# Minibinder design against a DUF5655 domain-containing protein

The target is a DUF5655 domain-containing protein from Burkholderiaceae.

Target sequence: MGAYDKLDAALNAFEKRKAEEEEEAADKQSAAETFRAEFAAFRTKTVHPVFEDIGAHLQKRGHGFKVEMTALSATLHVFPDAKEQPASLSERAAQYPKITLIGDALDQKIHVHMVVSNHNGMASTSEITFDLRELTANTLRDLVVECLAKSFAG

Starting binder: MRFEVTLGDETKTFEIPASAASPIRRGLREAVRFLEERGRDPYAELRAYEGDEEVAKFIIYRRRERARR

Predicted structure:
Amino acid sequence: MGAYDKLDAALNAFEKRKAEEEEEAADKQSAAETFRAEFAAFRTKTVHPVFEDIGAHLQKRGHGFKVEMTALSATLHVFPDAKEQPASLSERAAQYPKITLIGDALDQKIHVHMVVSNHNGMASTSEITFDLRELTANTLRDLVVECLAKSFAG
Amino acid sequence: MRFEVTLGDETKTFEIPASAASPIRRGLREAVRFLEERGRDPYAELRAYEGDEEVAKFIIYRRRERARR
């Protein structure tokens, strides 16, 4: 038994924990990068067509809409009784109903954030969380329609 | 992850560590707190960044509940 056997055992355990922590961090980053790619595809293949389809229906009924996409989000903005986005930048848009999907790459989740506007200066929000594979086009459409129906019913 | 909250013509910046669980959701909660503490703004804009890239953007309302009569 060497004079430093106890110390060496502790150093080996410490180094092993450090290596395991580094591997876990690398695995999390790789999963997050994979999620970002999958969410980007989901936004293009599923979210965009659903938002545009609902938007087209609203447009036929005399309302405006805008679809906004970023790396970790997608939003449908709705402009009641307006053909286009209001000239007053974000203030009037803030009072209109909107549905935002938020990608959380570390948790591998999609959060659907919904704003129901009641036109008297009050609004309510709600949030539902999905795994990426749980959120289908039909489920998304149903959520958006429910949000908009509540907003227009006042 | 770095966040910018715009309240009227004022912008505040804060960070949520990239290692935190659900950094965007935590950023949203913090932005709601800022909006509610100011008391005079009807909404806030929240932008999330990774480096120089805007990765998310939100509009947040102040919520008020009135006693029913």
């Amino acid at each position: 038994m060497g004079a430093y056997d106890k110390l060496d055992a502790a150093l080996n355990a410490f180094e092993k924990r450090k290596a395991e922590e580094e591997e876990e961090a690398a695995d999390k980053q790789s999963a997050a990068e994979t999620f970002r790619a999958e969410f980007a595809a989901f936004r293009t293949k599923t979210v965009h067509p659903v938002f545009e389809d609902i938007g087209a229906h609203l447009q036929k009924r005399g309302h405006g809409f805008k679809v906004e996409m970023t790396a970790l989000s997608a939003t449908l903005h709705v402009f009641p009784d307006a053909k286009e986005q209001p000239a007053s930048l974000s203030e009037r848009a803030a009072q209109y109903p909107k549905i935002t999907l938020i990608g959380d790459a570390l948790d591998q989740k999609i959060h659907v954030h919904m704003v129901v506007s009641n036109h008297n200066g009050m609004a309510s929000t709600s949030e539902i969380t999905f795994d990426l594979r749980e959120l289908t086009a039909n489920t998304l459409r149903d959520l958006v329609v429910e949000c908009l129906a509540k907003s227009f019913a006042g | 992850m770095r966040f910018e909250v715009t309240l009227g013509d004022e912008t505040k910046t804060f960070e949520i560590p990239a290692s935190a669980a659900s950094p965007i959701r935590r950023g949203l909660r913090e932005a709601v707190r800022f909006l509610e503490e100011r008391g005079r703004d009807p909404y806030a804009e929240l932008r999330a960044y990774e480096g120089d890239e805007e990765v998310a953007k939100f509009i947040i309302y102040r919520r008020r509940e009135r006693a029913r009569r």

All structures and binding effects here are computed, not measured.

## Binder strand 3 and helix 1

The first variant is E45K, in strand 3. The starting binder cannot be placed reliably on the target, so E45 has no assignable contacts. The edit is evaluated alone, and the result is a looser predicted binder than the start. Placement stays uncertain, leaving no structural explanation.

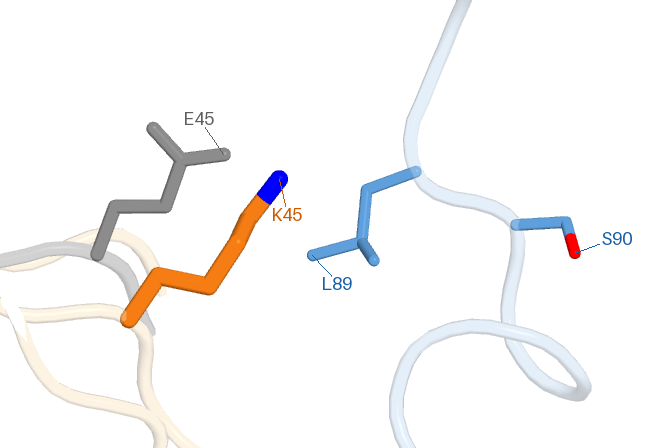
E45K near target L89 and S90, with the old side chain gray, the new one orange and target residues blue. Only one of the repeated predictions is pictured each time, with dashes for its possible hydrogen bonds; a bond that most other predictions lack is treated as absent in the text.

R25K changes a helix 1 residue whose partners are likewise unknown. Taken on its own, it appears to disfavor predicted binding. The charge is conserved, and there is still no dependable pose to interpret.

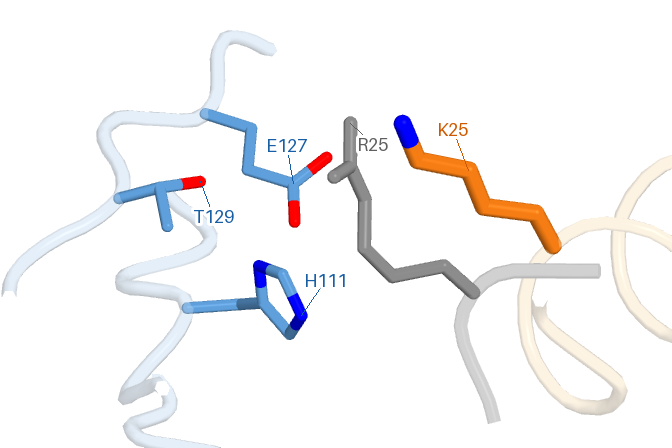
R25K with target H111, E127 and T129.

S19N in a loop, P23A in helix 1 and E54T in strand 4 also begin without assignable contacts. Assuming the binder acquires them, the complex is expected to be less stable. The binding mode remains unresolved, and the starting design stays.

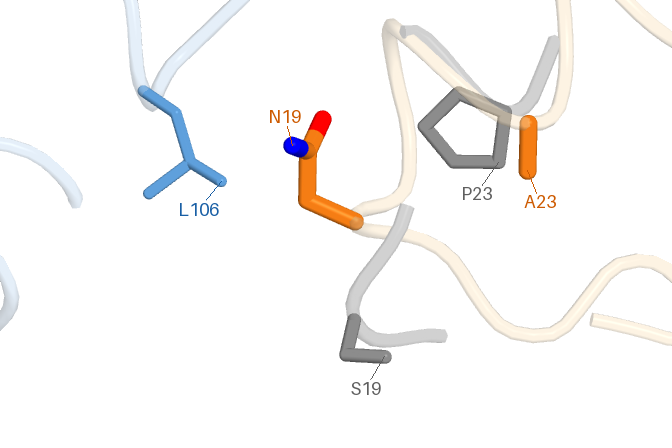
S19N and P23A near target L106, with the old binder laid onto the new pose.

## Binder strand 4 and the surrounding loops

Next come P23V and V32Y in helix 1, with A56V in strand 4, again from an uncertain pose. The resulting binder is predicted to be tighter and becomes the best design so far. It now has a credible pose, with V56 against target I102, while V23 and Y32 make no lasting contact. Valine suits a strand and adds nonpolar surface, which may help, though the edits are not separated.

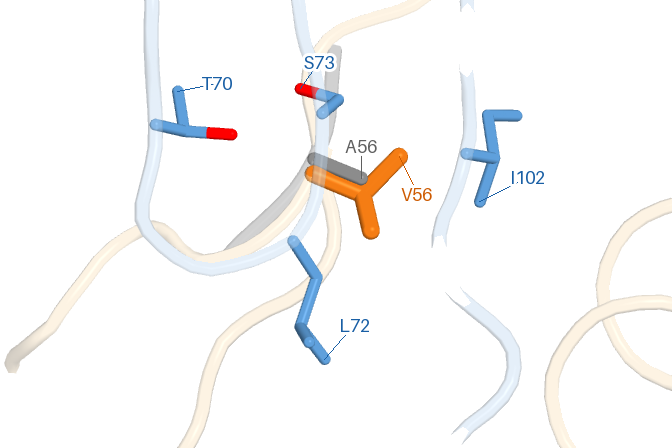
A56V with target T70, L72, S73 and I102.

E53Y in strand 4 joins the loop edits R66Q and A67W. E53 grazes target A71, R66 grazes target T125, and A67 has no steady partner. Together they appear about neutral for predicted binding and are not kept. Y53 and Q66 lose touch with the target, and W67 only skims its A94 and G121 to A123, apparently burying too little to matter.

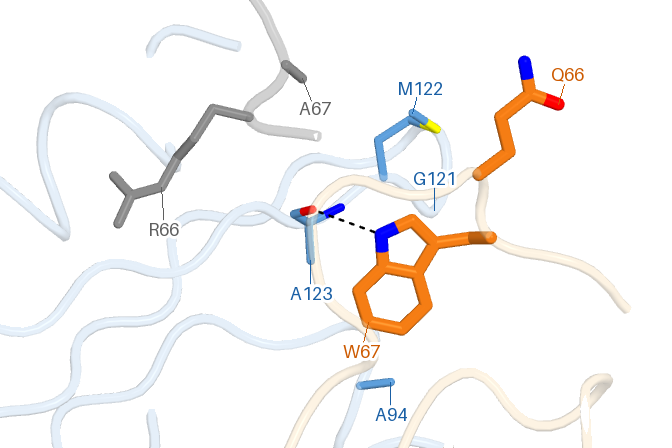
A67W and R66Q near target A94, G121, M122 and A123, with the old binder laid onto the new pose.

Another variant combines S22A, Y43G and E54Q. Loop residue S22 hydrogen-bonds to target D107, Y43 in strand 3 rests on target E91 and A94, and E54 brushes target T70 and A71. With these edits, the modelled complex is less stable, so they are dropped. The pose becomes unreliable again. Losing the serine hydroxyl or the tyrosine ring could each account for that.

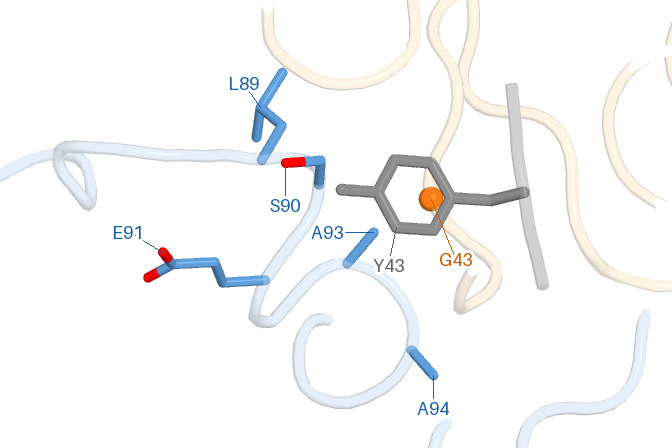
Y43G with target L89, S90, E91, A93 and A94.

R25K returns, paired with F58M in strand 4. R25 now forms a salt bridge with target D107 and leans on H111, while F58 covers target T100, I102 and H113. This binder is predicted to be tighter, and both edits carry forward. K25 gives up the salt bridge and only brushes target D104, D107 and H111, while M58 retains I102 and H113. Flexible methionine may fit the target's sheet more comfortably, but the contacts do not explain the gain.

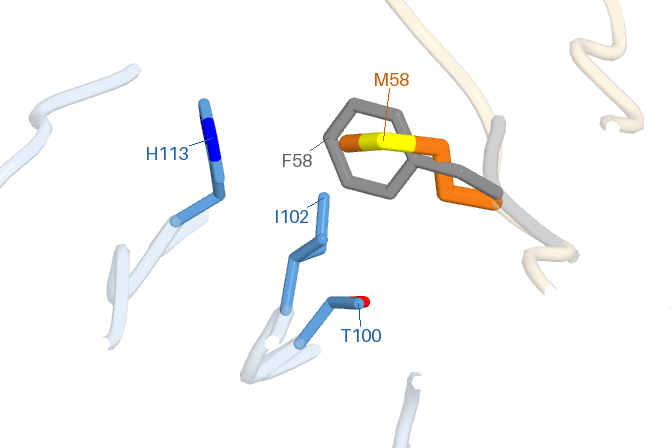
F58M with target T100, I102 and H113.

A18N alters a loop residue that just reaches target L106. By itself, it appears binding-neutral in the prediction and is not adopted. N18 makes the same faint contact, suggesting a peripheral position. New contacts from binder Y43 to target S90 and binder Y61 to target K98 bring no clear benefit.

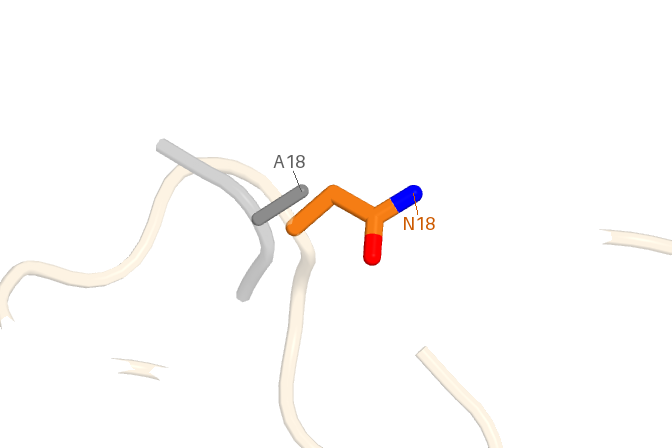
A18N, with no target residue close enough to draw.

A21G, E50D and I59V come together. Loop residue A21 has no steady partner, E50 in strand 3 forms a salt bridge with target R36, and I59 in strand 4 lies against target K98. With them, the complex is expected to be more stable, making this the best design so far. D50 and V59 keep those partners, and G21 stays free. Binder V55 gains a backbone hydrogen bond with target S73, and binder V56 settles against target L72 and S73. The shorter side chains may let the strands pair more closely.

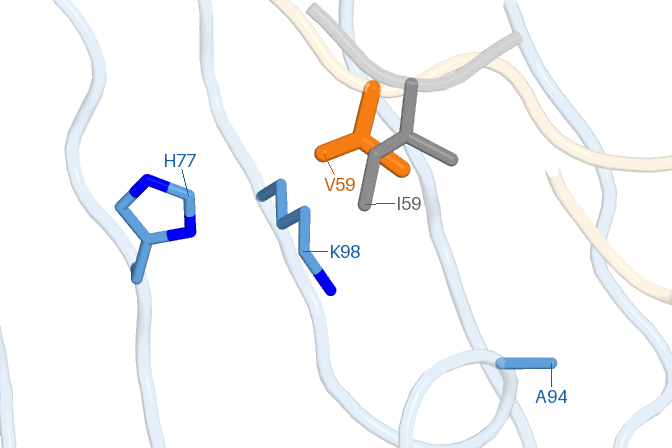
I59V with target H77, A94 and K98.

## The binder's C-terminal loop and nearby residues

R63M replaces a loop arginine that grazes target T125. The result is a tighter predicted binder, and the edit is kept. M63 rests on target S124, and binder V59 reaches target A94. Binder Y61 trades its contacts with target K98 and V115 for a hydrogen bond to Q95 and contact with T125. An uncharged chain probably lies more easily on this strand and lets its neighbors resettle.

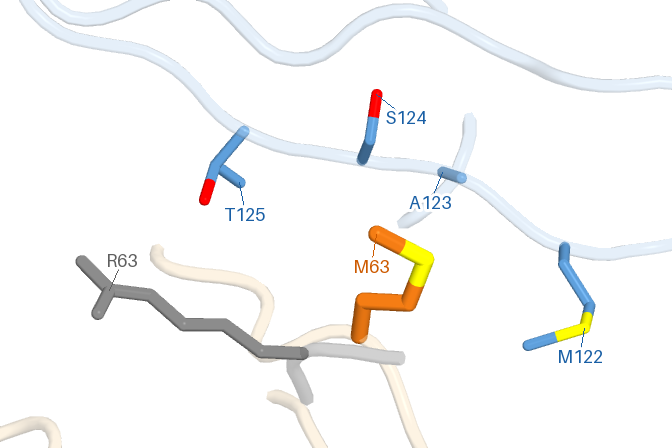
R63M with target M122, A123, S124 and T125.

A18P is combined with Y61I in strand 4. A18 brushes target L106, while Y61 contacts target A94, Q95, A123 and T125 and hydrogen-bonds to Q95. The pair appears neutral for computed binding and is left out. P18 sits more firmly on L106, and I61 touches Q95 and V115 without the hydrogen bond. Binder Y43 and V59 also lose contacts, so gains and losses may cancel.

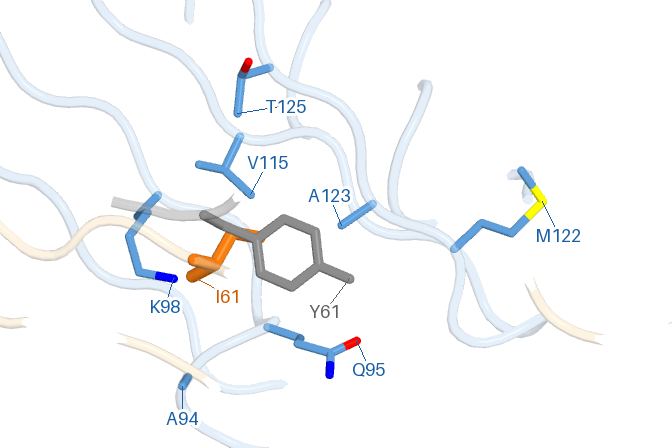
Y61I with target A94, Q95, K98, V115, M122, A123 and T125.

P42I, E45T and R66H follow. Loop residue P42 rests on target E91, E45 skims target L89, and R66 lies along target M122. If the binder takes these edits, the predicted complex is less stable, so they are discarded. I42 only grazes target Q95, T45 still skims L89, and H66 has no steady partner. The lost packing at E91 and M122 plausibly outweighs a new contact between binder M63 and target A123.

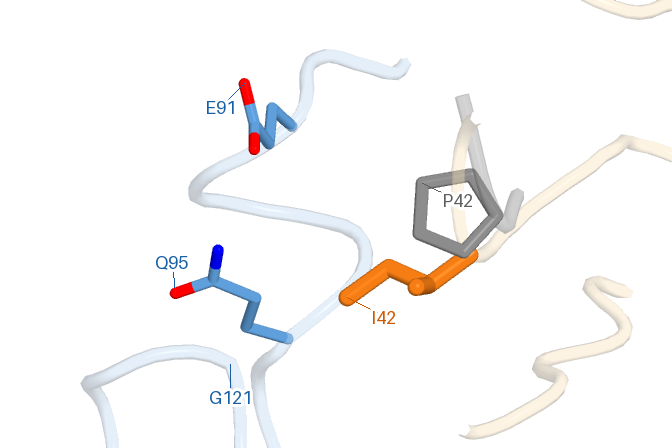
P42I with target E91, Q95 and G121.

## The paired strands and their flanks

The next variant carries V23S, Y43N and V55L. V23 brushes target L106, and Y43 spans target L89, S90, E91 and A94. V55, in strand 4, touches target A71 and L72 and hydrogen-bonds through its backbone to T70, L72 and S73. This binder is predicted to be far looser and is set aside. S23 loses contact, N43 offers only a hydrogen bond to the L89 backbone, and L55 loses A71 and the S73 bond. Reduced aromatic coverage and poorer strand pairing are both plausible causes.

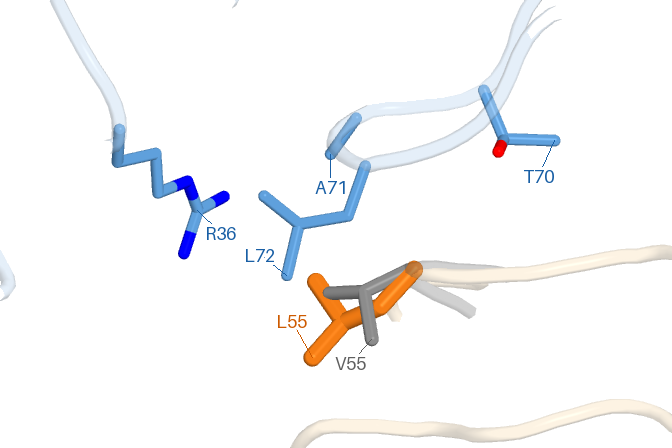
V55L with target R36, T70, A71 and L72.

V59Y enlarges a residue lying against target A94 and K98. Alone, it appears to disfavor modelled binding, so valine stays. Y59 reaches target H77, L89 and K98, but the pose shifts, breaking the hydrogen bonds from binder V55 to target S73 and binder Y61 to target Q95. The ring is probably too bulky for the existing fit.

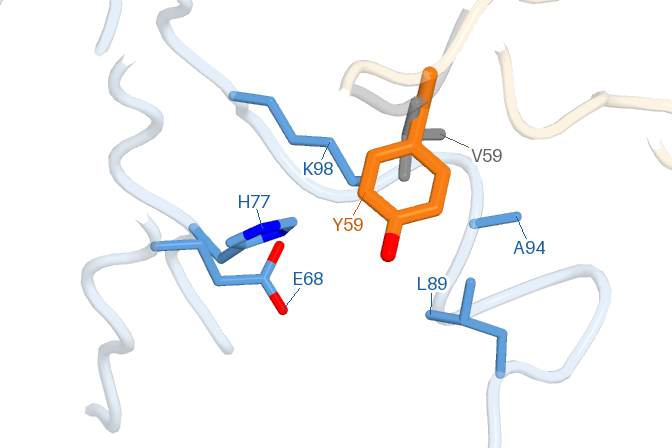
V59Y with target E68, H77, L89, A94 and K98.

K25R, D50R and R66L alter residues that respectively lean on target H111, form a salt bridge with target R36 and lie along target M122. With them, the complex is expected to be far less stable, and none is kept. R25 retains H111, but L66 loses contact and R50 puts a positive charge beside R36. Binder E53 also loses its salt bridge to R36, so repulsion there is a likely contributor.

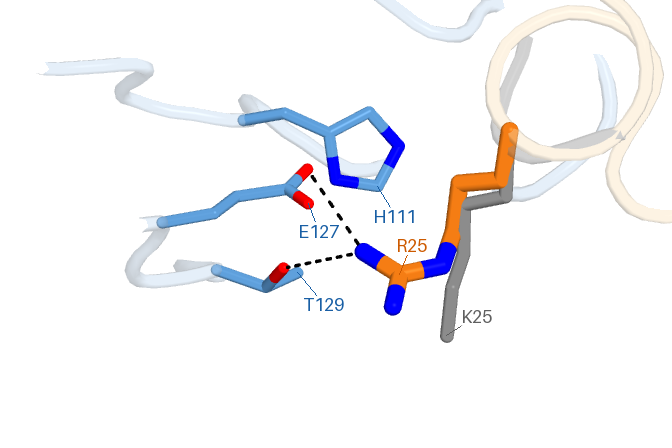
K25R with target H111, E127 and T129.

E53I, V55M and V59E all fall in strand 4. E53 forms a salt bridge with target R36, V55 pairs with the target strand around L72, and V59 contacts target A94 and K98. The result is a far looser predicted binder, and it is not retained. I53 merely grazes target A71, M55 preserves the pairing, and E59 gains a salt bridge to K98 but leaves A94. Binder I24 also loses target I102 and H111. The new charge pair apparently cannot offset the lost R36 bridge and packing.

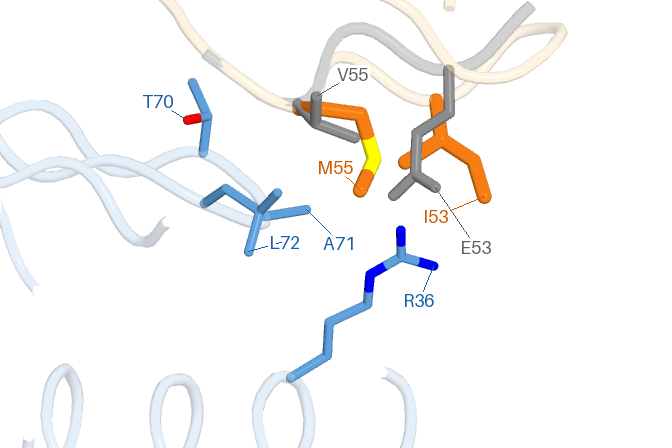
V55M and E53I with target R36, T70, A71 and L72.

K25E, Y43L and R64Q replace the lysine on target H111, the tyrosine spanning target L89 to A94, and a loop arginine salt-bridged to target E91. Together they appear to disfavor predicted binding and are not adopted. E25 still touches H111, L43 retains only A94, and Q64 skims target G121 to A123. Binder P42 also leaves E91, so a weakened hold around that residue may explain the result.

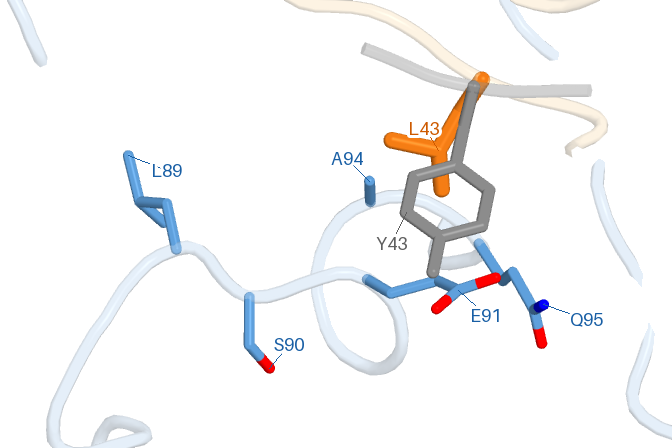
Y43L with target L89, S90, E91, A94 and Q95.

## What the target wants

The best design overall carries A21G, P23V, R25K, V32Y, E50D, A56V, F58M, I59V and R63M. It has a confidently modelled interface and is predicted to bind far better than the start.

Final binder: MRFEVTLGDETKTFEIPASAGSVIKRGLREAYRFLEERGRDPYAELRAYDGDEEVVKMVIYRMRERARR

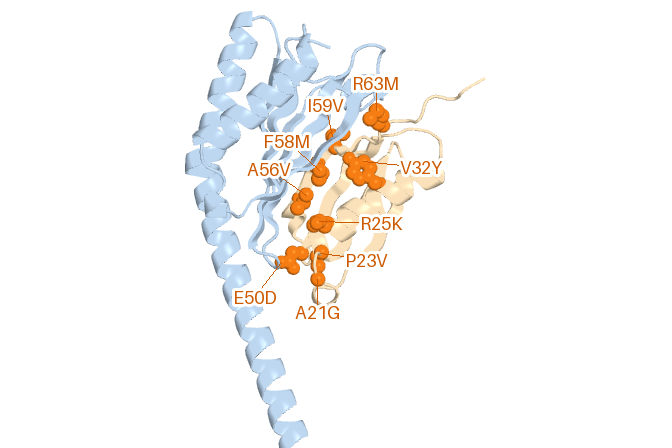
The final complex, with the target pale blue, the binder pale orange and side chains that differ from the start as orange spheres.

The predictions favor a binder strand that pairs with the target's backbone at L72 and S73. Along it, they favor valines at binder positions 55, 56 and 59, methionine at 58 over target T100, I102 and H113, and K57 opposite target E68. Around the same sheet, binder I24 and K25 cover target H111, while binder S22 and Y32 hydrogen-bond to target D107 and H113 respectively.

On the flanks, the models favor acidic residues at binder 50 and 53 facing target R36, and binder P42, Y43 and R64 around target E91. They also favor methionine over arginine at binder 63, with R66 lying on target M122. Binder position 18 seems tolerant, and Y61 can be replaced, at least alongside A18P.

The predictions argue against a bulky ring at binder 59. They also discourage a positive charge facing target R36 and smaller side chains at binder 43, although that evidence comes only from combined edits.